# Nanobody mutations against a PTS sugar transporter subunit IIA

The nanobody covered a mixed surface on subunit IIA of a Lactobacillales PTS sugar transporter, where a helix rich in alanine and leucine lay alongside loops bearing both nonpolar and charged side chains. The structures and binding effects described here were computed, not measured, and are at best plausible estimates.

Target sequence: MDIRDLLLKNVMIMDLKGTTKEAVIDEMVAKYHAEGIVTDADEYRNDILKRESESTTGIGEGIAMPHAKDSAVTRATVLFAKSTKGVDFNALDGQPVHLFFMIAAPEGANNEHLAALAALSSTFDQ

Starting nanobody (VHH) sequence: QVQLQESGGGLVQAGGSLRLSCAASGNTRYLIEMGWYRQAPGKEREFVAAISSKGYSKYADSVKGRFTISRDNAKNTVYLQMNSLKPEDTAVYYCASSLEAYWGQGTQVTVSS

Modelled complex:
Amino acid sequence: MDIRDLLLKNVMIMDLKGTTKEAVIDEMVAKYHAEGIVTDADEYRNDILKRESESTTGIGEGIAMPHAKDSAVTRATVLFAKSTKGVDFNALDGQPVHLFFMIAAPEGANNEHLAALAALSSTFDQ
Amino acid sequence: QVQLQESGGGLVQAGGSLRLSCAASGNTRYLIEMGWYRQAPGKEREFVAAISSKGYSKYADSVKGRFTISRDNAKNTVYLQMNSLKPEDTAVYYCASSLEAYWGQGTQVTVSS
Repeated sequence: MDIRDLLLKNVMIMDLKGTTKEAVIDEMVAKYHAEGIVTDADEYRNDILKRESESTTGIGEGIAMPHAKDSAVTRATVLFAKSTKGVDFNALDGQPVHLFFMIAAPEGANNEHLAALAALSSTFDQ
Repeated sequence: QVQLQESGGGLVQAGGSLRLSCAASGNTRYLIEMGWYRQAPGKEREFVAAISSKGYSKYADSVKGRFTISRDNAKNTVYLQMNSLKPEDTAVYYCASSLEAYWGQGTQVTVSS
């Protein structure tokens, strides 16, 4: 499973409007819902926020990978989103995040979830 | 696939120190972030510390100033130096990588009063 197989042209946000962590997560989840990837936006939003509350997914250098597996997810997908202004995500390096990869997977889709994390990790370890 | 193996746990008196290690093997290209989590009996698992492949790190407030995470990229190993240990630090400590895509089996740390 290649990350390029999980990136869908119509599941992208090229200019996030939100200025806070919660606002940009809401925008990304709303996009997933509008495209039929997520059938219960509130449930998925809560799972993403619960995961983010444990520790940041802002890995540094302007990148974050918010993620959750949820039964409301209809297929494994990665949403790309860009914030020109940057958003405070409590990232490991203390810098704002500009590039978001929200990883959605159905409950039980561990292989696809791990494949997306692996592909993104390989891309960013340069 | 990545395998994570923790070591270094044990019994220590309050005020003491322990150093945990987590060695990663397999396809180590997944190791952009590694971290430590802990779970005490009857409690939910909680974040302790994380470190990126480039050395950026963060800590839970409860351990800041007492615990230090570090990383040897050549050995694909992350360490957790735990100083000034308190009974409240008693837990199973888990190593995790790539934003919790992979987990170790855990190592017990017990801090006696």

Residues were numbered sequentially along each chain, without an antibody numbering scheme. In the starting model, CDR1 rested on target Ile59 and the helix around Ala118. CDR2 reached target Glu61, Asp125 and the Asn90–Asp93 loop, while CDR3 lay against target Arg51, Met65, His67, Leu114 and Leu117. Framework residues Tyr37 and Phe47 met target Ser55.

All mutations were in the binder. Each mutant was built on and compared with the baseline, the best design up to that point.

## Glu100Asp and Tyr102Phe

Glu100Asp with Tyr102Phe, both in CDR3, was computed to be strongly favorable and became the baseline. Asp100 kept the salt bridge to target Arg51, packed against it and added a hydrogen bond to target His67, despite lying near the like-charged target Glu54. Phe102 only grazed target Leu114, on which tyrosine had packed. The shorter acid plausibly fitted this polar site better, although neither mutation was tested alone.

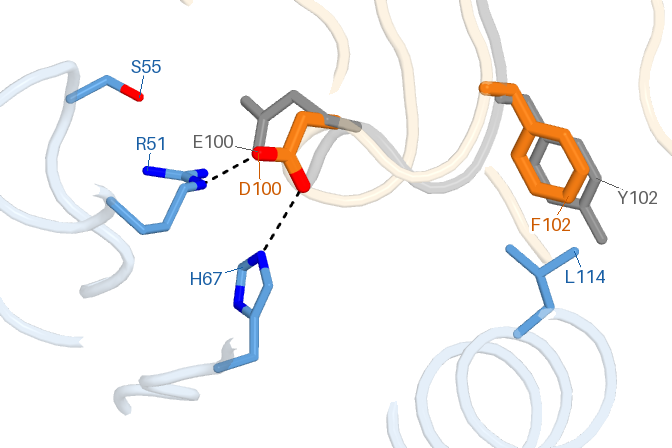
Glu100Asp and Tyr102Phe near target Arg51, His67 and Leu114, with old side chains gray, new ones orange and target residues blue. Here and below, any dashes link polar atoms that lie close in one sampled model; a bond that most other predictions lack is treated as absent in the text.

## Ser52Ile and Lys58Thr

The CDR2 pair Ser52Ile and Lys58Thr was predicted to be harmful. Ile52 packed on target Leu92, which serine had hardly reached. However, Lys58 had hydrogen-bonded to target Asn90 and lain along Asn90, Ala91 and Leu92, whereas Thr58 retained only Leu92. Threonine was probably too short to span this loop.

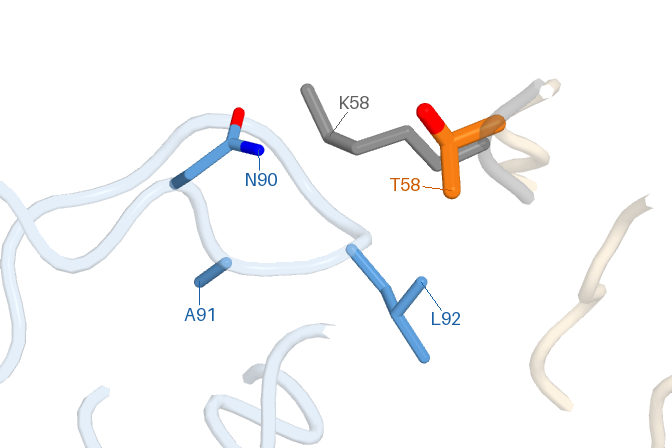
Lys58Thr beside target Asn90, Ala91 and Leu92.

## Tyr30Asn and Phe102Asn

Tyr30Asn in CDR1 with Phe102Asn was predicted to be harmless but no improvement, so the baseline stood. Asn30 traded a marginal contact with target Ala118 for packing on Ser122 and Asp125 and a hydrogen bond to Gln126. Asn102 made no stable contact, and binder Leu99 lost its backbone hydrogen bond to target His67. Gains and losses may have cancelled.

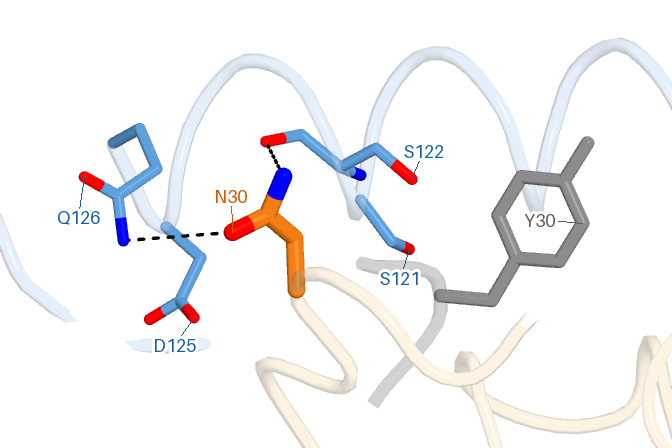
Tyr30Asn near target Ser122, Asp125 and Gln126, with the old binder superimposed on the new pose.

## Ile32Pro and Asp100Glu

Combining Ile32Pro in CDR1 with the reversion Asp100Glu was computed to be unfavorable. Pro32 still met target Ile59 and Ser121 but lost Phe124. Glu100 kept both the salt bridge to target Arg51 and the hydrogen bond to His67, yet no longer packed on Arg51. Poorer packing at either position could explain the decline.

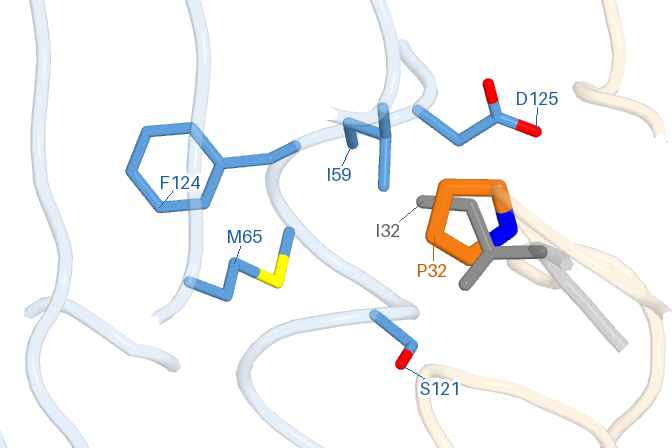
Ile32Pro beside target Ile59, Ser121 and Phe124.

## Glu33Asp and Ser52Ala

Glu33Asp in CDR1 with Ser52Ala was predicted to be very harmful. Asp33 lost a faint contact with target Leu92, and Ala52, like serine, only brushed Ile59 and Leu92. The binder shifted, drawing CDR3 onto target Ala115 and separating CDR1 and CDR2 from Ser121 and Asp125. The small local changes did not explain so large an effect.

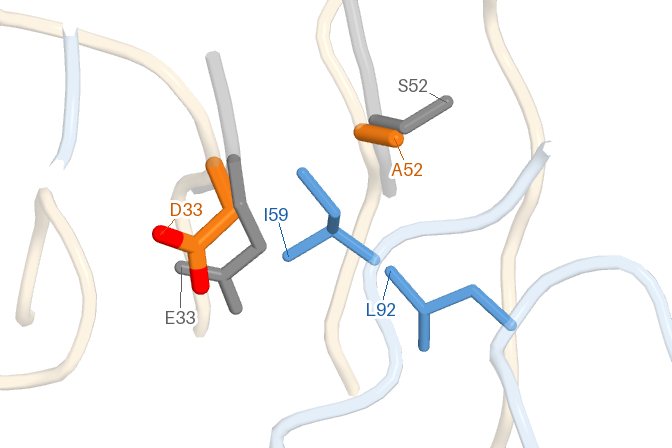
Ser52Ala and Glu33Asp near target Ile59 and Leu92.

## Ser52Thr and Ala101Val

The mutant carrying Ser52Thr and, in CDR3, Ala101Val was computed to be unfavorable. Thr52 remained at the fringe of target Ile59 and Leu92. Ala101 had packed on target Leu114 and Leu117, but Val101 met Asn111 instead, and binder Ile32 left target Ile59. The reduced nonpolar packing was a possible cause.

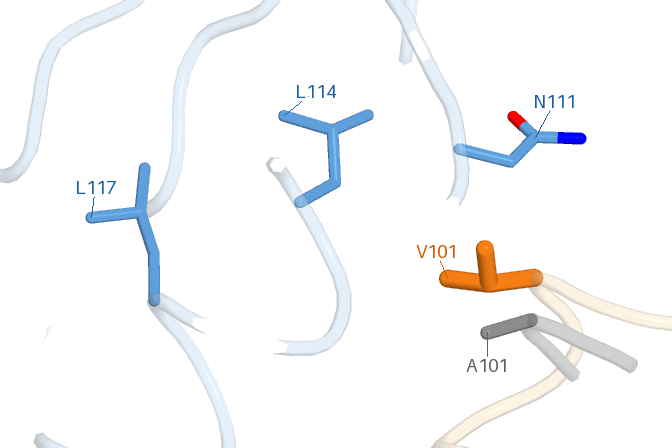
Ala101Val near target Asn111, Leu114 and Leu117.

## Tyr30Leu and Ser53Ala

Tyr30Leu with Ser53Ala in CDR2 was predicted to be helpful, and both were carried forward. Leu30 packed on target Leu117 and Ala118, a nonpolar patch that tyrosine had scarcely touched. Ala53 gave up the hydrogen bond to target Asp125, while binder Glu33, Ala50 and Ser52 replaced Tyr56 against target Leu92. The added packing apparently outweighed the lost bond.

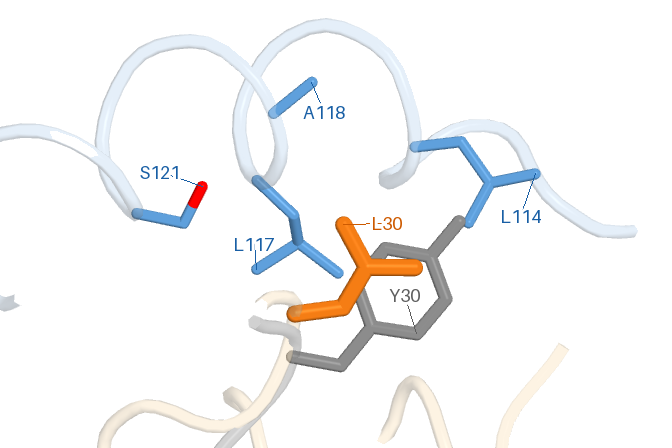
Tyr30Leu beside target Leu117 and Ala118.

## Lys58Thr and Leu99Thr

Lys58Thr with Leu99Thr in CDR3 was computed to be strongly unfavorable. Thr58 again lost target Asn90. Leu99 had packed on target Thr57, Ile59 and Met65 and made a backbone hydrogen bond to His67; Thr99 merely rested on His67, and the pose shifted. The decline exceeded that of the earlier Lys58Thr mutant, suggesting that the loss of leucine contributed.

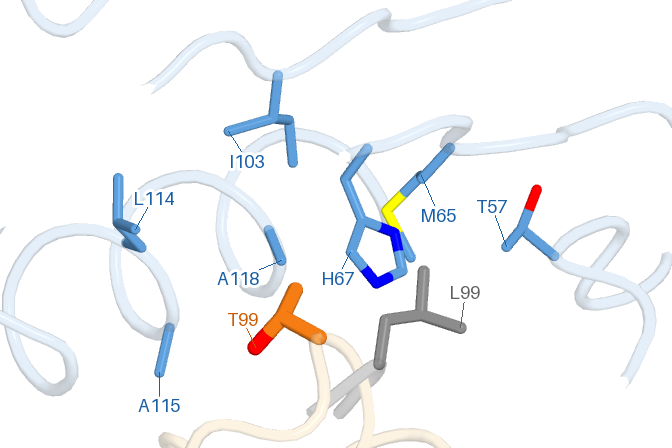
Leu99Thr near target Thr57, Met65 and His67.

## Lys54His and Phe102Leu

Lys54His in CDR2 with Phe102Leu was predicted to be very harmful. His54 still packed on target Glu61, but a hydrogen bond replaced the salt bridge. Leu102 met target Leu114, whereas phenylalanine in this baseline lay on Leu117. Histidine is mostly uncharged at neutral pH, so the lost charge pair was a likely contributor.

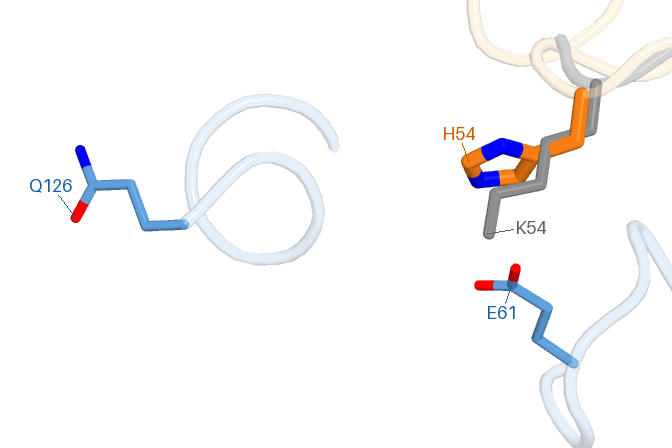
Lys54His near target Glu61 and Gln126.

## Tyr56Asp and Ser98Lys

Tyr56Asp in CDR2 with Ser98Lys in CDR3 was computed to be strongly unfavorable. No reliable pose emerged, so new contacts could not be assigned. Tyr56 had packed on target Asp93, and Ser98 on target Leu117. An acid facing another acid, or a long charged chain against a nonpolar helix face, could each have disrupted the interface.

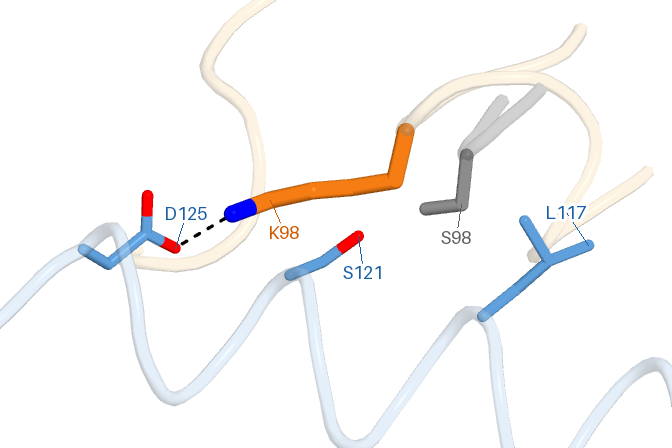
Ser98Lys near target Leu117, Ser121 and Asp125.

## Leu99Asn and Phe102Tyr

Leu99Asn with the reversion Phe102Tyr was predicted to be very harmful. Asn99 preserved the backbone hydrogen bond to target His67 but lost the packing on Thr57, Ile59 and Met65, and Tyr102 lost target Leu117. As with threonine, a polar side chain at position 99 seemed a poor match for this largely nonpolar patch.

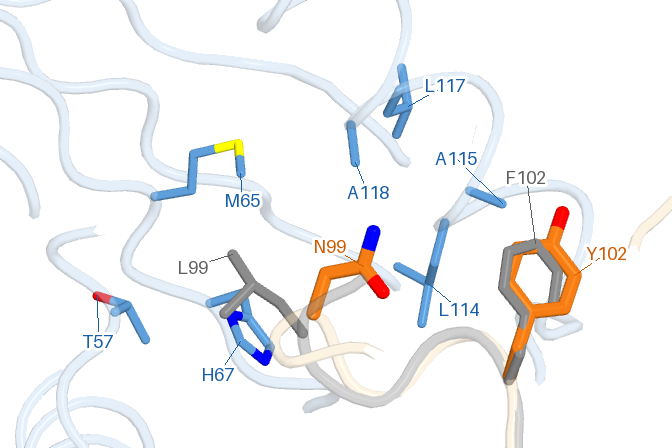
Leu99Asn and Phe102Tyr near target Thr57, Met65, His67 and Leu117.

## Ser52Gln and Ser98Ile

The pairing of Ser52Gln and Ser98Ile was computed to be strongly unfavorable. Gln52 packed on target Leu92 as serine had, while Ile98 met target Ala115 and Ala118 instead of Leu117, and the binder moved. Because lysine had also fared poorly there, position 98 may have had little room for a larger side chain.

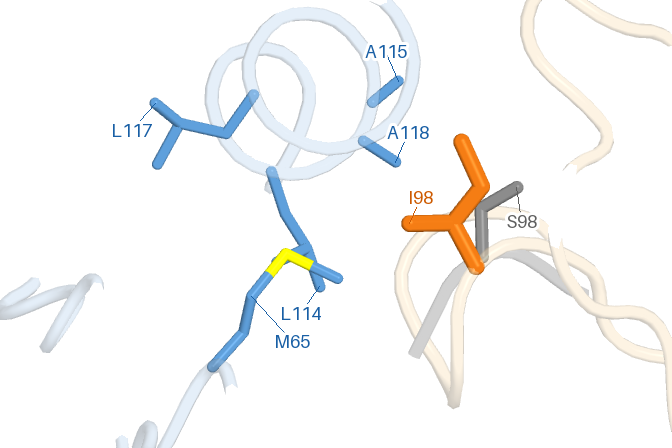
Ser98Ile near target Ala115, Leu117 and Ala118.

## Ile32Phe and Ala101Phe

Ile32Phe with Ala101Phe was predicted to be helpful and became the baseline. In a shifted pose, Phe32 kept target Ile59 and exchanged Leu117 and Phe124 for Met65, Ala118, Ala119 and Ser122. Position 101 left target His113 to pack on His67, Asn111, Leu114 and Ala115, with a backbone hydrogen bond to Asn111. Binder Gln1 also gained a backbone hydrogen bond to target Glu112. The small alanines of the helix probably let both rings lie close.

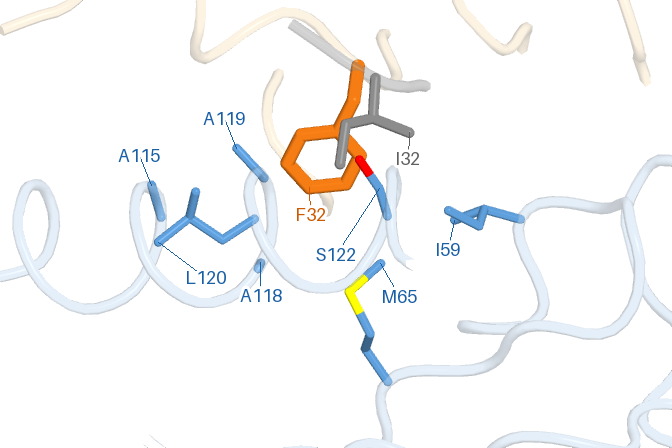
Ile32Phe near target Ile59, Met65, Ala118, Ala119 and Ser122.

## Leu30Asp and Ser57Lys

Leu30Asp with Ser57Lys in CDR2 was computed to be neutral and was not retained. Asp30 packed on target Ala119 in place of Ala115 and Ala116, and Lys57, like serine, only skimmed target Leu92. Both positions accepted a charge, perhaps because they lay at the rim of the interface.

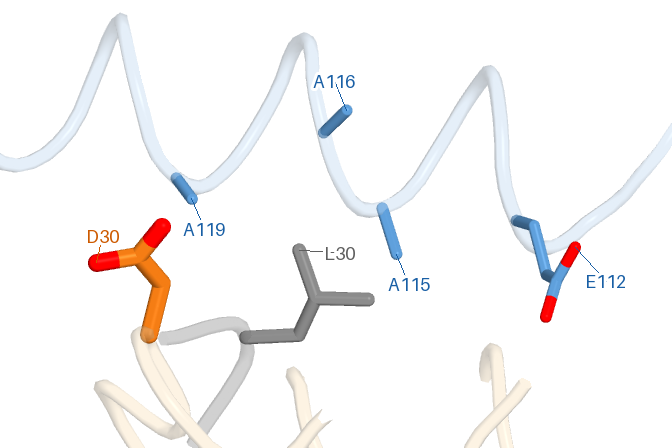
Leu30Asp near target Ala115, Ala116 and Ala119.

## Phe32Met and Lys54Tyr

Phe32Met with Lys54Tyr was predicted to be harmful. Met32 kept most of the ring's partners but lost target Ser122. Tyr54 packed on target Glu61 without a salt bridge, and binder Tyr56 lost its hydrogen bond and packing there. Together with the histidine mutant, this suggested a preference for positive charge opposite Glu61.

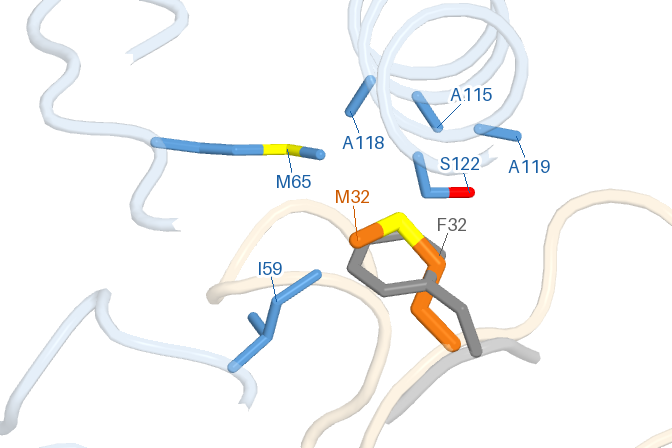
Phe32Met near target Ile59, Met65, Ala118 and Ser122.

## Lys58Arg and Asp100Gln

Lys58Arg with Asp100Gln was computed to be strongly unfavorable. Arg58 hydrogen-bonded to the backbone of target Asn90 and lost Ala91. Gln100 still packed on target Arg51, but exchanged the salt bridge and the His67 hydrogen bond for hydrogen bonds to Glu54 and Ser55, and the pose shifted. The neutral amide probably could not replace the charge pair, though arginine may have shared the cost.

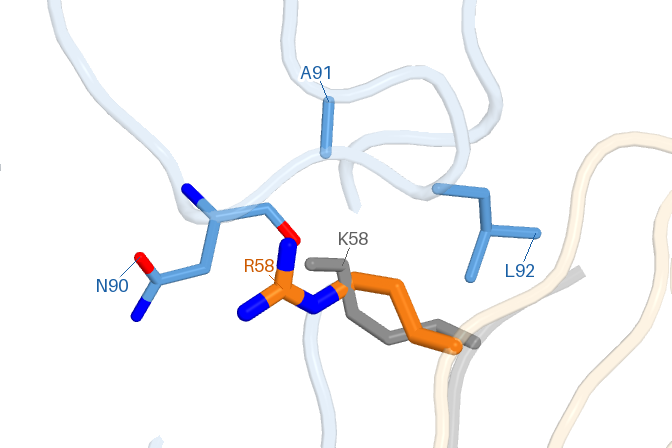
Lys58Arg beside target Asn90, Ala91 and Leu92.

## Phe32Leu and Ser52Leu

Phe32Leu with Ser52Leu was predicted to be harmless, without displacing the baseline. Leu32 retained only target Ala118, and binder Tyr56 left target Glu61 and Leu92. However, Leu52 packed on target Ile59 and Leu92, and binder Glu33 and Ala50 returned to Leu92. Nonpolar packing gained around CDR2 may have offset that lost by CDR1.

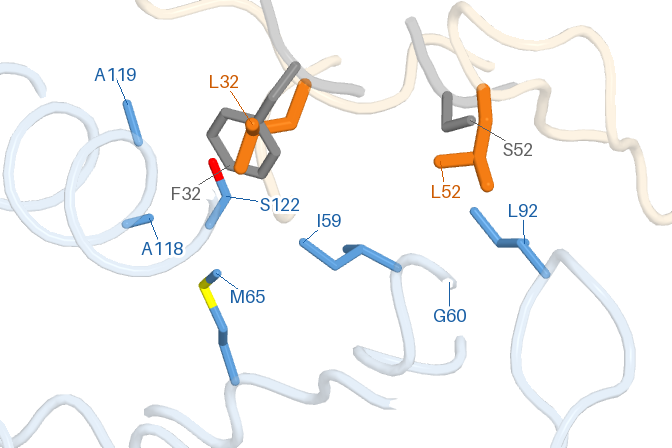
Phe32Leu and Ser52Leu near target Ile59, Met65, Leu92 and Ala118.

## Phe32Tyr and Ser52Gly

Phe32Tyr with Ser52Gly was computed to be unfavorable. Tyr32 matched the phenylalanine contacts except for target Ser122, Gly52 lost a faint contact with target Ile59, and binder Tyr56 again left target Glu61. A hydroxyl in a nonpolar site or a more flexible CDR2 might have been responsible, but the contacts did not settle the cause.

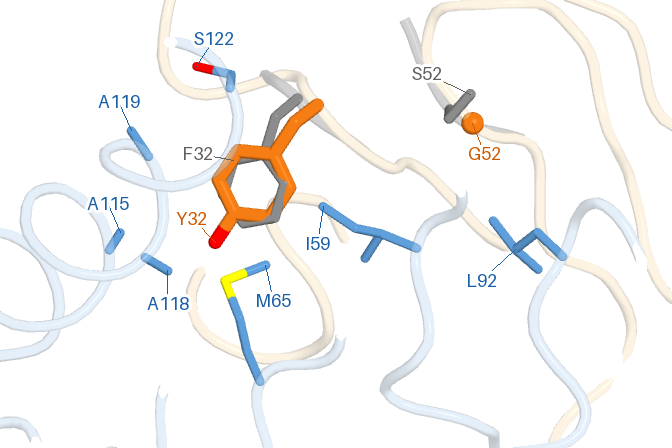
Phe32Tyr and Ser52Gly near target Ile59, Met65, Leu92 and Ser122.

## The resulting design

The best design carried Tyr30Leu, Ile32Phe, Ser53Ala, Glu100Asp, Ala101Phe and Tyr102Phe. It was computed to be far more favorable than the starting nanobody, and its interface was modelled with confidence.

Final sequence: QVQLQESGGGLVQAGGSLRLSCAASGNTRLLFEMGWYRQAPGKEREFVAAISAKGYSKYADSVKGRFTISRDNAKNTVYLQMNSLKPEDTAVYYCASSLDFFWGQGTQVTVSS

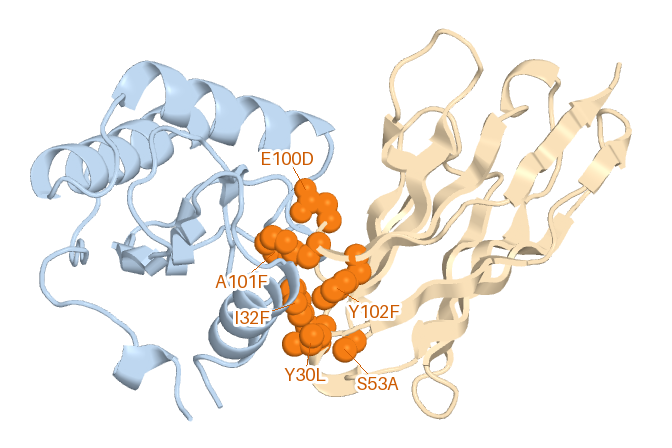
The whole final complex, with the target pale blue, the binder pale orange and side chains that differ from the start as orange spheres.

## What the predictions favored on this target

Because mutations came in pairs, preferences at single positions remained inferences. The predictions favored a nonpolar center, with binder Leu99 on target Thr57, Met65 and His67, Phe32 between Ile59 and the helix at Ala118, and Phe101 against His67, Leu114 and Ala115. Binder Leu30 and Phe102 extended the cover along the helix, although both positions tolerated polar residues in some mutants.

Around this center, the models favored a short acid at binder position 100 for target Arg51 and His67, lysine at 54 for target Glu61, and lysine at 58 along target Asn90 to Leu92. Binder Tyr56 covered target Glu61, Leu92 and Asp93, while framework Tyr37, Arg45 and Phe47 engaged target Glu54 and Ser55. The hydrogen bond to target Asp125 appeared dispensable.

The predictions argued against polar side chains at binder position 99, bulky ones at 98, an acid at 56, shortening Lys58, and removing the charge at 54 or 100.